Q: The surface to be covered is a helical face of tubulin-specific chaperone A from the CS clade, and the binder is an antibody Fv.

Target: MSSTAELIKQCKVKTASVKRLHKEFLYYEKERDREQARVDKMKADNADASDLKQAENVLQESAMMIPQTRQRLEAAVAELQSFVSENEEDVKDTEELTAAKEMLAEIEKLFK

Starting heavy and light chains: VH: EVQLVESGGGLVQPGGSLRLSCAASGFTFSDNRMSWVRQAPGKGLEWVSLIYVNSYTYYADSVKGRFIISRDNSKNTLYLQMNSLRAEDTAVYYCARVEVGFIMDVWGQGTTVTVSS VL: DIQLTQSPSFLSASVGDRVTITCRASQGIKFDLAWYQQKPGKAPKLLIYGADVLDSGVPSRFSGSGSGTEFKLTISSLQPEDFATYYCQQMYQFPRLTFGQGTRLEIK

A model of the two together, with the target as the first chain:
Amino acid sequence: MSSTAELIKQCKVKTASVKRLHKEFLYYEKERDREQARVDKMKADNADASDLKQAENVLQESAMMIPQTRQRLEAAVAELQSFVSENEEDVKDTEELTAAKEMLAEIEKLFK
Amino acid sequence: EVQLVESGGGLVQPGGSLRLSCAASGFTFSDNRMSWVRQAPGKGLEWVSLIYVNSYTYYADSVKGRFIISRDNSKNTLYLQMNSLRAEDTAVYYCARVEVGFIMDVWGQGTTVTVSS
Amino acid sequence: DIQLTQSPSFLSASVGDRVTITCRASQGIKFDLAWYQQKPGKAPKLLIYGADVLDSGVPSRFSGSGSGTEFKLTISSLQPEDFATYYCQQMYQFPRLTFGQGTRLEIK
């Protein structure tokens, strides 16, 4: 059985994990979009085939990270949701619980 | 235990060349983009160059055409070939691991390049 | 290129103080900003990315805020090891990455 102080620390750590993965997911999407635009421009300009292949490999690397990061984000969200459901009364009226709920609400929009 | 160690700095005359190395350990080097950043004495940080996993490269305008970034994934080593060196290239040169969002989450200790006659 | 201007360039403070450093971008960069700490003779250390996300292992007394053109790094209760130079960096204009000129934080 964890002390209240331990639970508050856990709440903060789990919230920080969700926050980090959410930002990383957004960065991977932006990176993919930028690399896609570069590939599209190279195709329109009839760029050298070797250069285009290199650009397509960079795009593929960026795009692969999106589903992987989404899966990690979904797992972190589920863990935070379960923590809040189980421990809400024990960490009631804390800034850490408020931050956790705000983060979960923000992410809910992403997953619908 | 993630570590980056730069070497190859020294004193060189204007117009000369130097090759910097950055030895990486404690992570899968071939999975990461890498960058060089420099800092002139008493000045701030200046991005120099970046290389992708597949060796696609980008350069700051101040070094384009003179510096060549490269990597050897079999040796876990990043390189910077610096040609046609100028006094304004005098700096501590850091290598850095580039993570998602183009943040530089691990830096080496730096190697000093002095361009002077 | 996007220019980043930090204010103040120099700050003197006491252990225990709350300190805020501002970074202003010459054009909007959304949340594509990182903060680094550099001690004399040492390499920079990443503190914050995405404007407000702490890197792993960074003490919780550090926080970041802002979006668009104005960003802040706050240290809620200054510790002796926090006396350093702080740099912001934008990555909105990838691959052209630029740093602020730095803010030197010294003990009063």

How are designs judged?

A: Both structures and binding verdicts come from computation, with nothing measured. Each design is compared with the incumbent, the best so far. Initially that is the starting Fv, which has no reliable pose. Residues are numbered sequentially along each chain.

Q: What do light-chain G50A in CDR-L2 and M91K in CDR-L3 do?

A: They are predicted to impair binding. Neither this design nor the incumbent docks convincingly, so contacts offer no explanation.

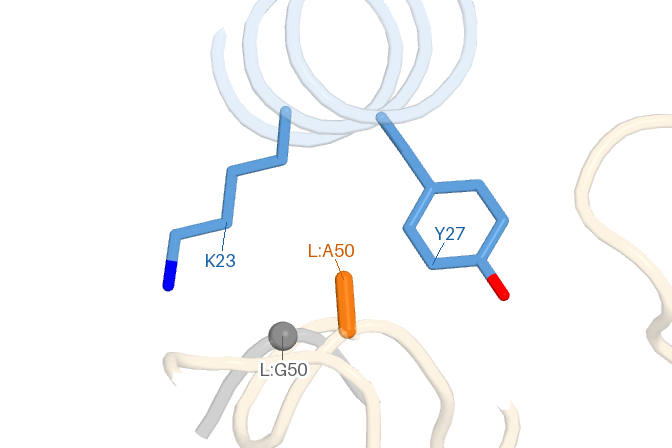
Light-chain G50A near target K23 and Y27, with old side chains gray, new ones orange and target residues blue. These views use one predicted model apiece and draw its polar contacts as dashes; the discussion ignores those that don't recur across predictions.

Q: And light-chain K30E in CDR-L1?

A: The modelled interface improves greatly, making this the incumbent. A pose emerges in which the glutamate forms a salt bridge with target K30. The old lysine was probably unwelcome beside that positive charge.

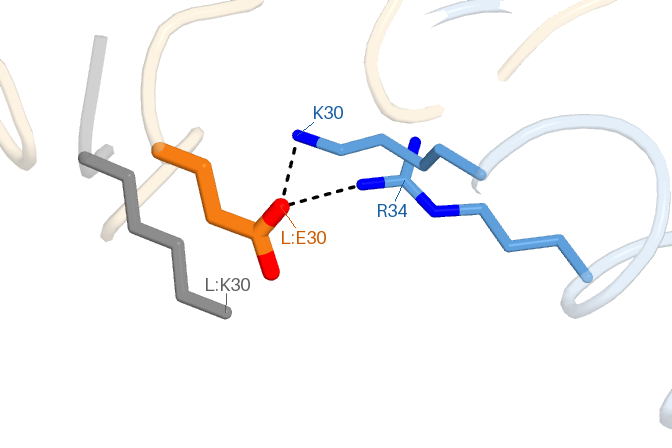
Light-chain K30E with target K30 and R34.

Q: What about heavy-chain R33Q in CDR-H1 with light-chain Y92L in CDR-L3?

A: The pair is predicted to impair binding severely, and the pose becomes uncertain. In the incumbent, the arginine pairs with target E31, while the tyrosine lies against target R34 and makes a backbone hydrogen bond to it. Losing either the charge or the ring could be responsible.

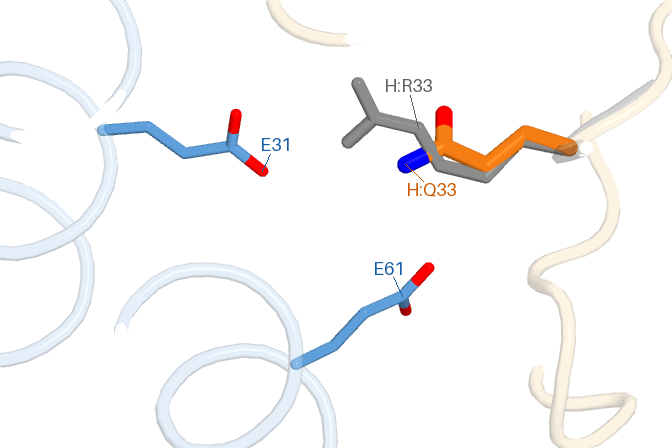
Heavy-chain R33Q, laid onto the earlier pose, with target E31 and E61.

Q: How do heavy-chain Y52K in CDR-H2 and G101Y in CDR-H3 fare?

A: The modelled interface deteriorates sharply, leaving no dependable pose. The old tyrosine rests on target V58, and the glycine grazes target Y27. Lysine may suit the valine poorly, or the new ring may lack room.

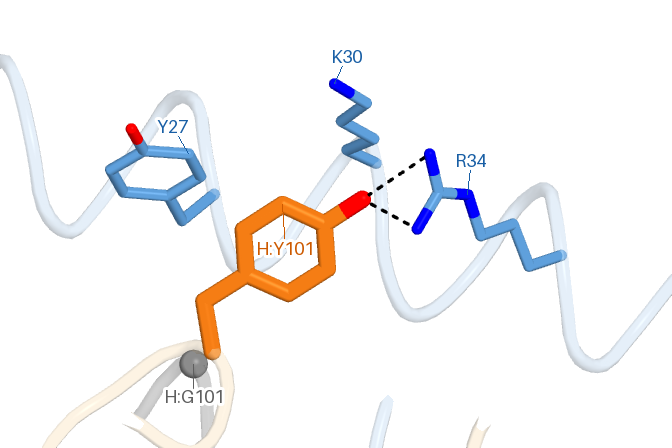
Heavy-chain G101Y with target Y27, K30 and R34.

Q: And light-chain V53W in CDR-L2 with M91D?

A: These are predicted to impair binding. Valine touches target K19, R20 and K23, whereas tryptophan touches K23 and Y27. Position 91 stays peripheral. Light-chain D52 loses its backbone hydrogen bond to target K19, and new CDR-H2 bonds to target N57 and E61 apparently fail to compensate.

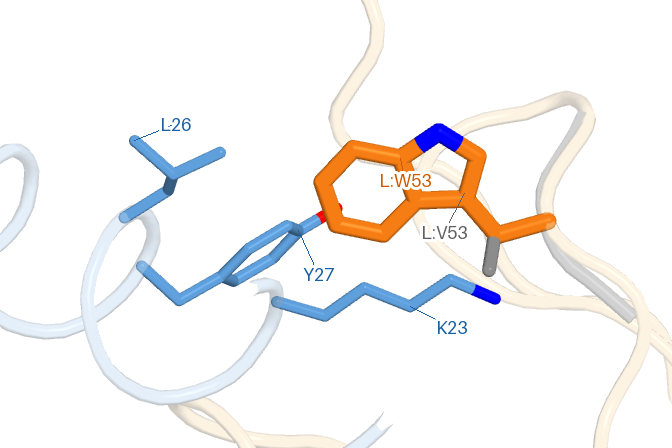
Light-chain V53W with target K23, L26 and Y27, the old binder laid onto the new pose.

Q: What follows from heavy-chain N54K in CDR-H2 and V100F in CDR-H3?

A: The modelled interface improves, and both replacements enter the incumbent. Position 54 trades contact with target N57 for a backbone hydrogen bond to target E61, which heavy-chain V53 also gains. Phenylalanine keeps valine's contacts with target E24 and Y28 and adds R20 and Y27. Some contacts with target K23 and R38 go, and the credit cannot be divided.

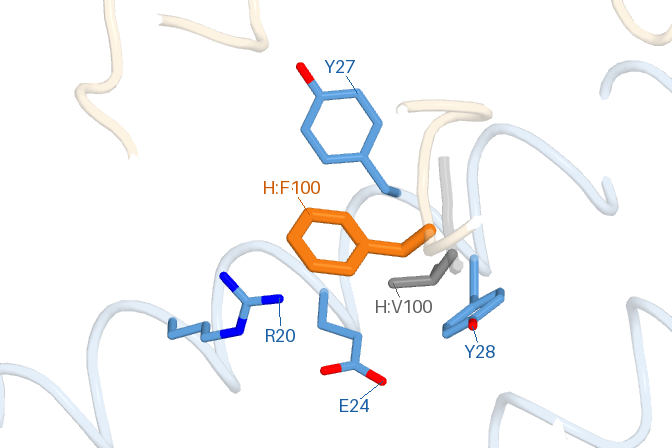
Heavy-chain V100F with target R20, E24, Y27 and Y28.

Q: What does heavy-chain Y56H in CDR-H2 do?

A: It is predicted to impair binding markedly. Tyrosine spans target Q54, N57 and V58, but histidine reaches only the last two, and heavy-chain T57 loses its backbone hydrogen bond to Q54. The smaller ring seems to cover this patch less well.

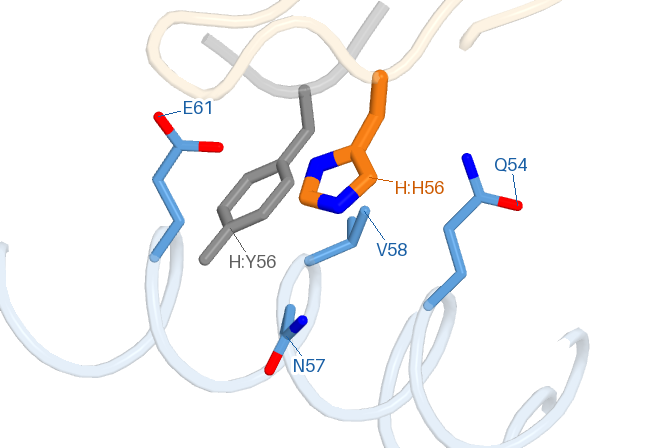
Heavy-chain Y56H with target Q54, N57, V58 and E61.

Q: And heavy-chain F100P with light-chain E30P?

A: Together they are predicted to improve binding, and they form the new incumbent. Heavy-chain P100 retains only target E24 and Y28, and light-chain P30 gives up salt bridges to target K30 and R34. However, heavy-chain R33 gains a salt bridge to target E61 and a hydrogen bond to S62, while heavy-chain G101 bonds through its backbone to target E31. Proline restricts the backbone, so either replacement may set its loop in a better shape.

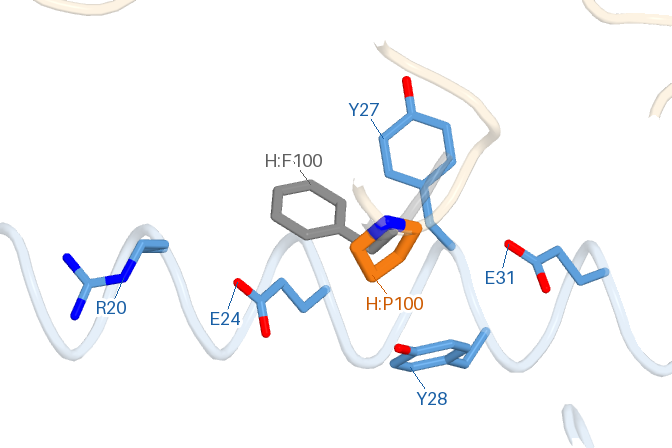
Heavy-chain F100P with target R20, E24, Y27, Y28 and E31.

Q: How about heavy-chain V53R and Y56D, both in CDR-H2?

A: The modelled interface deteriorates badly. Valine contacts target E61, while arginine forms a salt bridge there and also reaches target Y28 and M65. Yet aspartate only brushes the patch that tyrosine covers, and backbone bonds from heavy-chain K54 to target E61 and light-chain F94 to target R38 disappear.

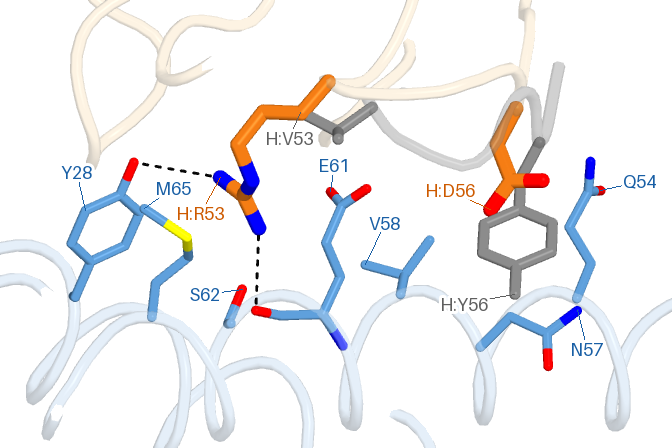
Heavy-chain V53R and Y56D with target Y28, Q54, N57, V58, E61, S62 and M65.

Q: And heavy-chain Y56D alone?

A: It too is predicted to impair binding severely. Of the tyrosine's three partners, only target N57 remains, faintly, and hydrogen bonds to target Q54, S62 and E31 vanish despite gains elsewhere. A short, charged side chain seems a poor substitute for the ring, which could account for the previous result.

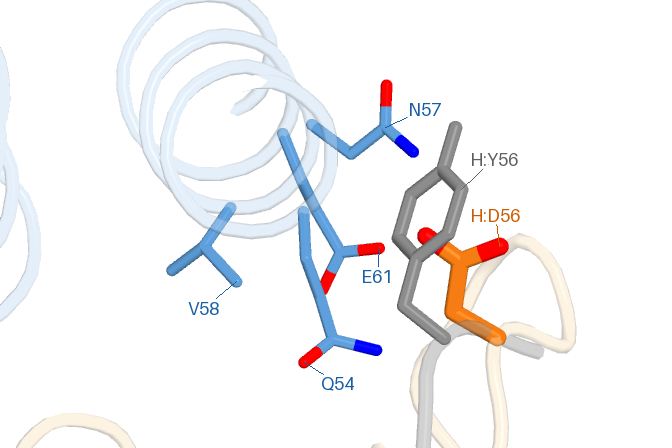
Heavy-chain Y56D with target Q54, N57, V58 and E61.

Q: What of heavy-chain R33Y with light-chain F94N in CDR-L3?

A: The modelled interface deteriorates drastically, with no trustworthy pose. Tyrosine cannot reproduce arginine's salt bridges to target E31 and E61, and asparagine lacks the ring that lies along target E31, R34 and E35. Either loss might suffice.

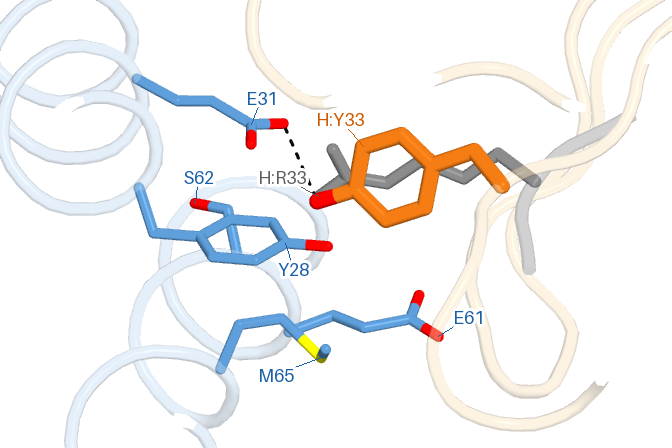
Heavy-chain R33Y with target Y28, E31, E61, S62 and M65.

Q: And heavy-chain Y56W with light-chain Y92Q?

A: This design is predicted to impair binding greatly. The pose shifts, tryptophan keeps only target N57 of the tyrosine's partners, and glutamine loses steady contact with target R34. A larger ring at 56 does not guarantee more coverage, though both replacements are suspects.

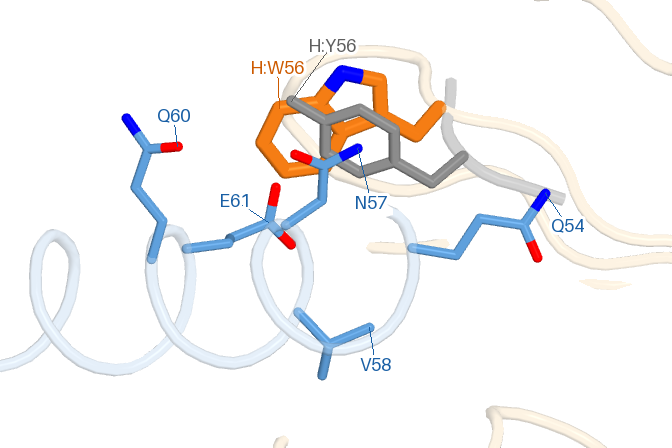
Heavy-chain Y56W with target Q54, N57, V58, Q60 and E61.

Q: What happens with heavy-chain P100G and F102W in CDR-H3?

A: The modelled interface deteriorates steeply. Glycine hardly meets target E24 and Y28, where proline nestles. Tryptophan adds a hydrogen bond to phenylalanine's partner, target E31, but the pose moves and heavy-chain Y56 leaves target Q54 and V58. Added flexibility or bulk may unsettle the loop.

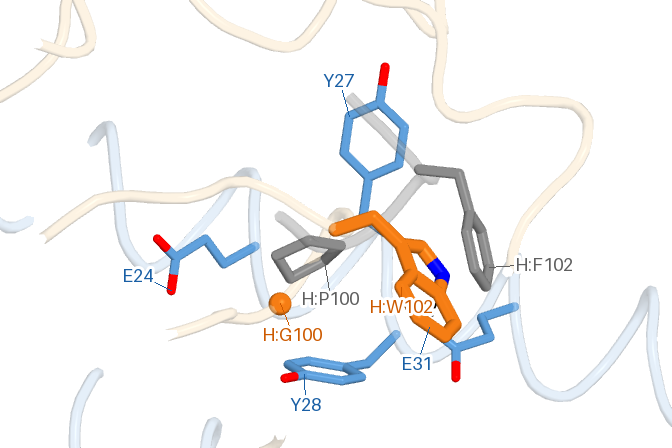
Heavy-chain P100G and F102W with target E24, Y27, Y28 and E31.

Q: And heavy-chain E99D in CDR-H3?

A: It is predicted to impair binding substantially. Both acids sit near the like charge of target E24, and aspartate adds salt bridges to target R20 and K23. But heavy-chain R97 now approaches target R20, heavy-chain R33 loses target S62, and heavy-chain Y56 loses target Q54 and V58. The new pairs may pull the binder off better contacts.

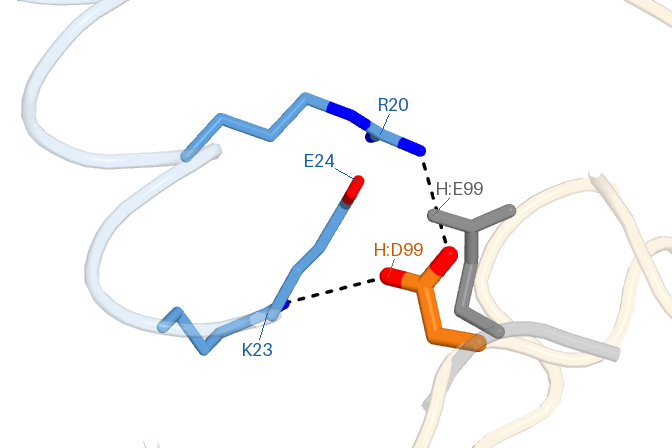
Heavy-chain E99D with target R20, K23 and E24.

Q: How does heavy-chain F102L fare?

A: The modelled interface deteriorates so far that no pose is convincing. Phenylalanine lies against target E31, and its flat ring probably supplies a fit that branched leucine cannot.

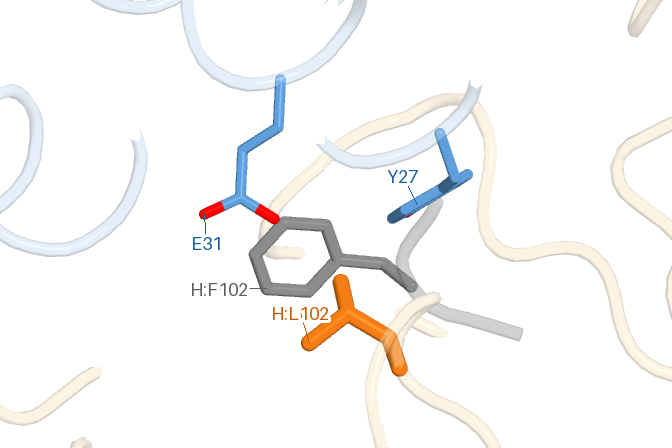
Heavy-chain F102L with target Y27 and E31.

Q: And light-chain P95K in CDR-L3?

A: This replacement is predicted to impair binding strongly. Proline skims target R38, whereas lysine brings a like charge close to it, and heavy-chain contacts with target S62, Q54 and E31 are lost. Repulsion and a looser loop are both plausible causes.

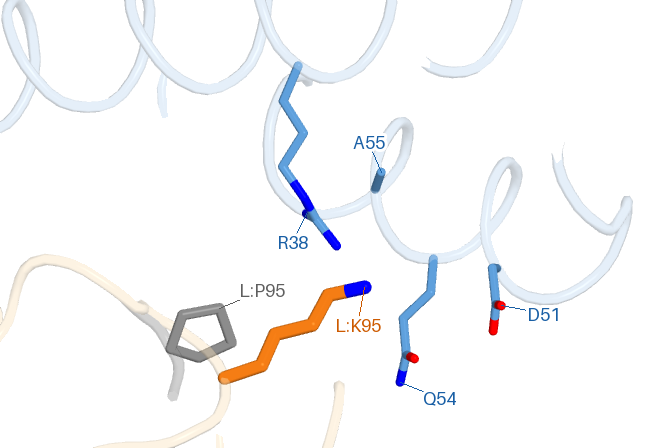
Light-chain P95K with target R38, D51, Q54 and A55.

Q: What about light-chain Y92S?

A: The modelled interface deteriorates considerably. Tyrosine rests against target R34, which serine scarcely reaches, and heavy-chain Y56 loses target Q54 despite new packing elsewhere. Aromatic rings pair well with arginine, which may explain the preference.

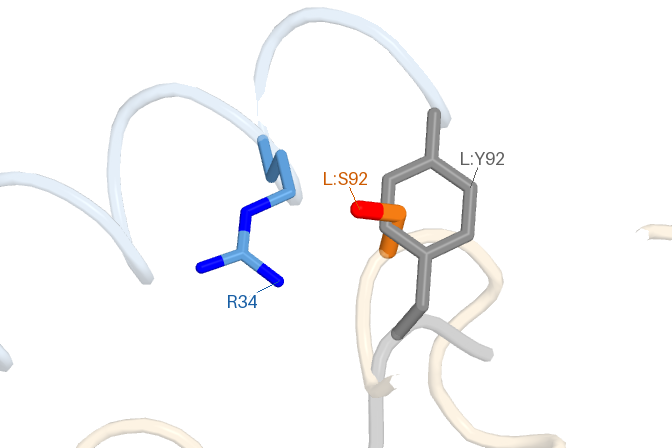
Light-chain Y92S with target R34.

Q: And heavy-chain R33F with P100I?

A: They are predicted to impair binding severely, and the pose is no longer credible. The design removes the charge that engages target E31 and E61, along with the proline against target E24 and Y28. Their effects cannot be separated.

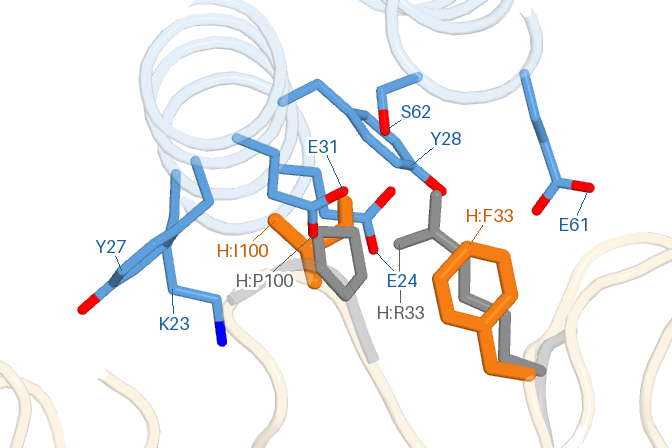
Heavy-chain R33F and P100I, laid onto the earlier pose, with target K23, E24, Y27, Y28, E31, E61 and S62.

Q: Which design is best overall?

A: The one carrying heavy-chain N54K and V100P with light-chain K30P. It is predicted to improve binding greatly over the start, and its modelled interface is confident.

Final sequences: VH: EVQLVESGGGLVQPGGSLRLSCAASGFTFSDNRMSWVRQAPGKGLEWVSLIYVKSYTYYADSVKGRFIISRDNSKNTLYLQMNSLRAEDTAVYYCARVEPGFIMDVWGQGTTVTVSS VL: DIQLTQSPSFLSASVGDRVTITCRASQGIPFDLAWYQQKPGKAPKLLIYGADVLDSGVPSRFSGSGSGTEFKLTISSLQPEDFATYYCQQMYQFPRLTFGQGTRLEIK

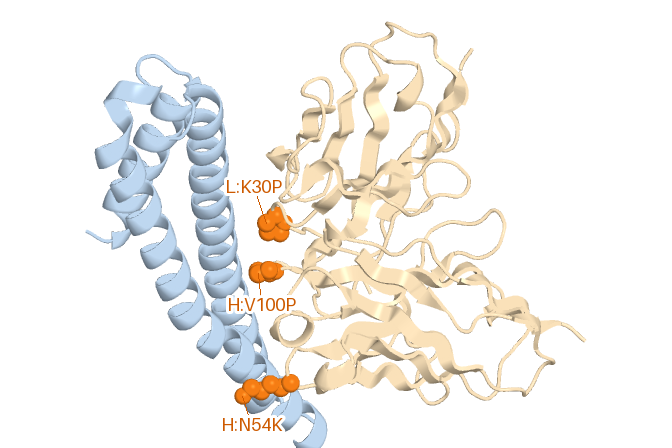
The final complex, target pale blue and binder pale orange, with side chains that differ from the start as orange spheres.

Q: What does this target want from a binder?

A: The predictions favor a positive charge at heavy-chain 33, bridging target E31 and E61. Every design lacking that arginine loses its pose, although each also carries a second replacement. Single replacements support three rings: heavy-chain Y56 across target Q54, N57 and V58, heavy-chain F102 on target E31, and light-chain Y92 on target R34.

The favored design also has light-chain D32 pairing with target K30 and R34, light-chain F94 along target E31, R34 and E35, and CDR-H2 backbone bonds to target Q54 and E61. Prolines at heavy-chain 100 and light-chain 30 are favored as a pair.

The predictions argue against shrinking those rings, placing lysine at light-chain 30 or 95 near the target's positive residues, and shortening heavy-chain E99, where extra salt bridges come at the expense of established contacts.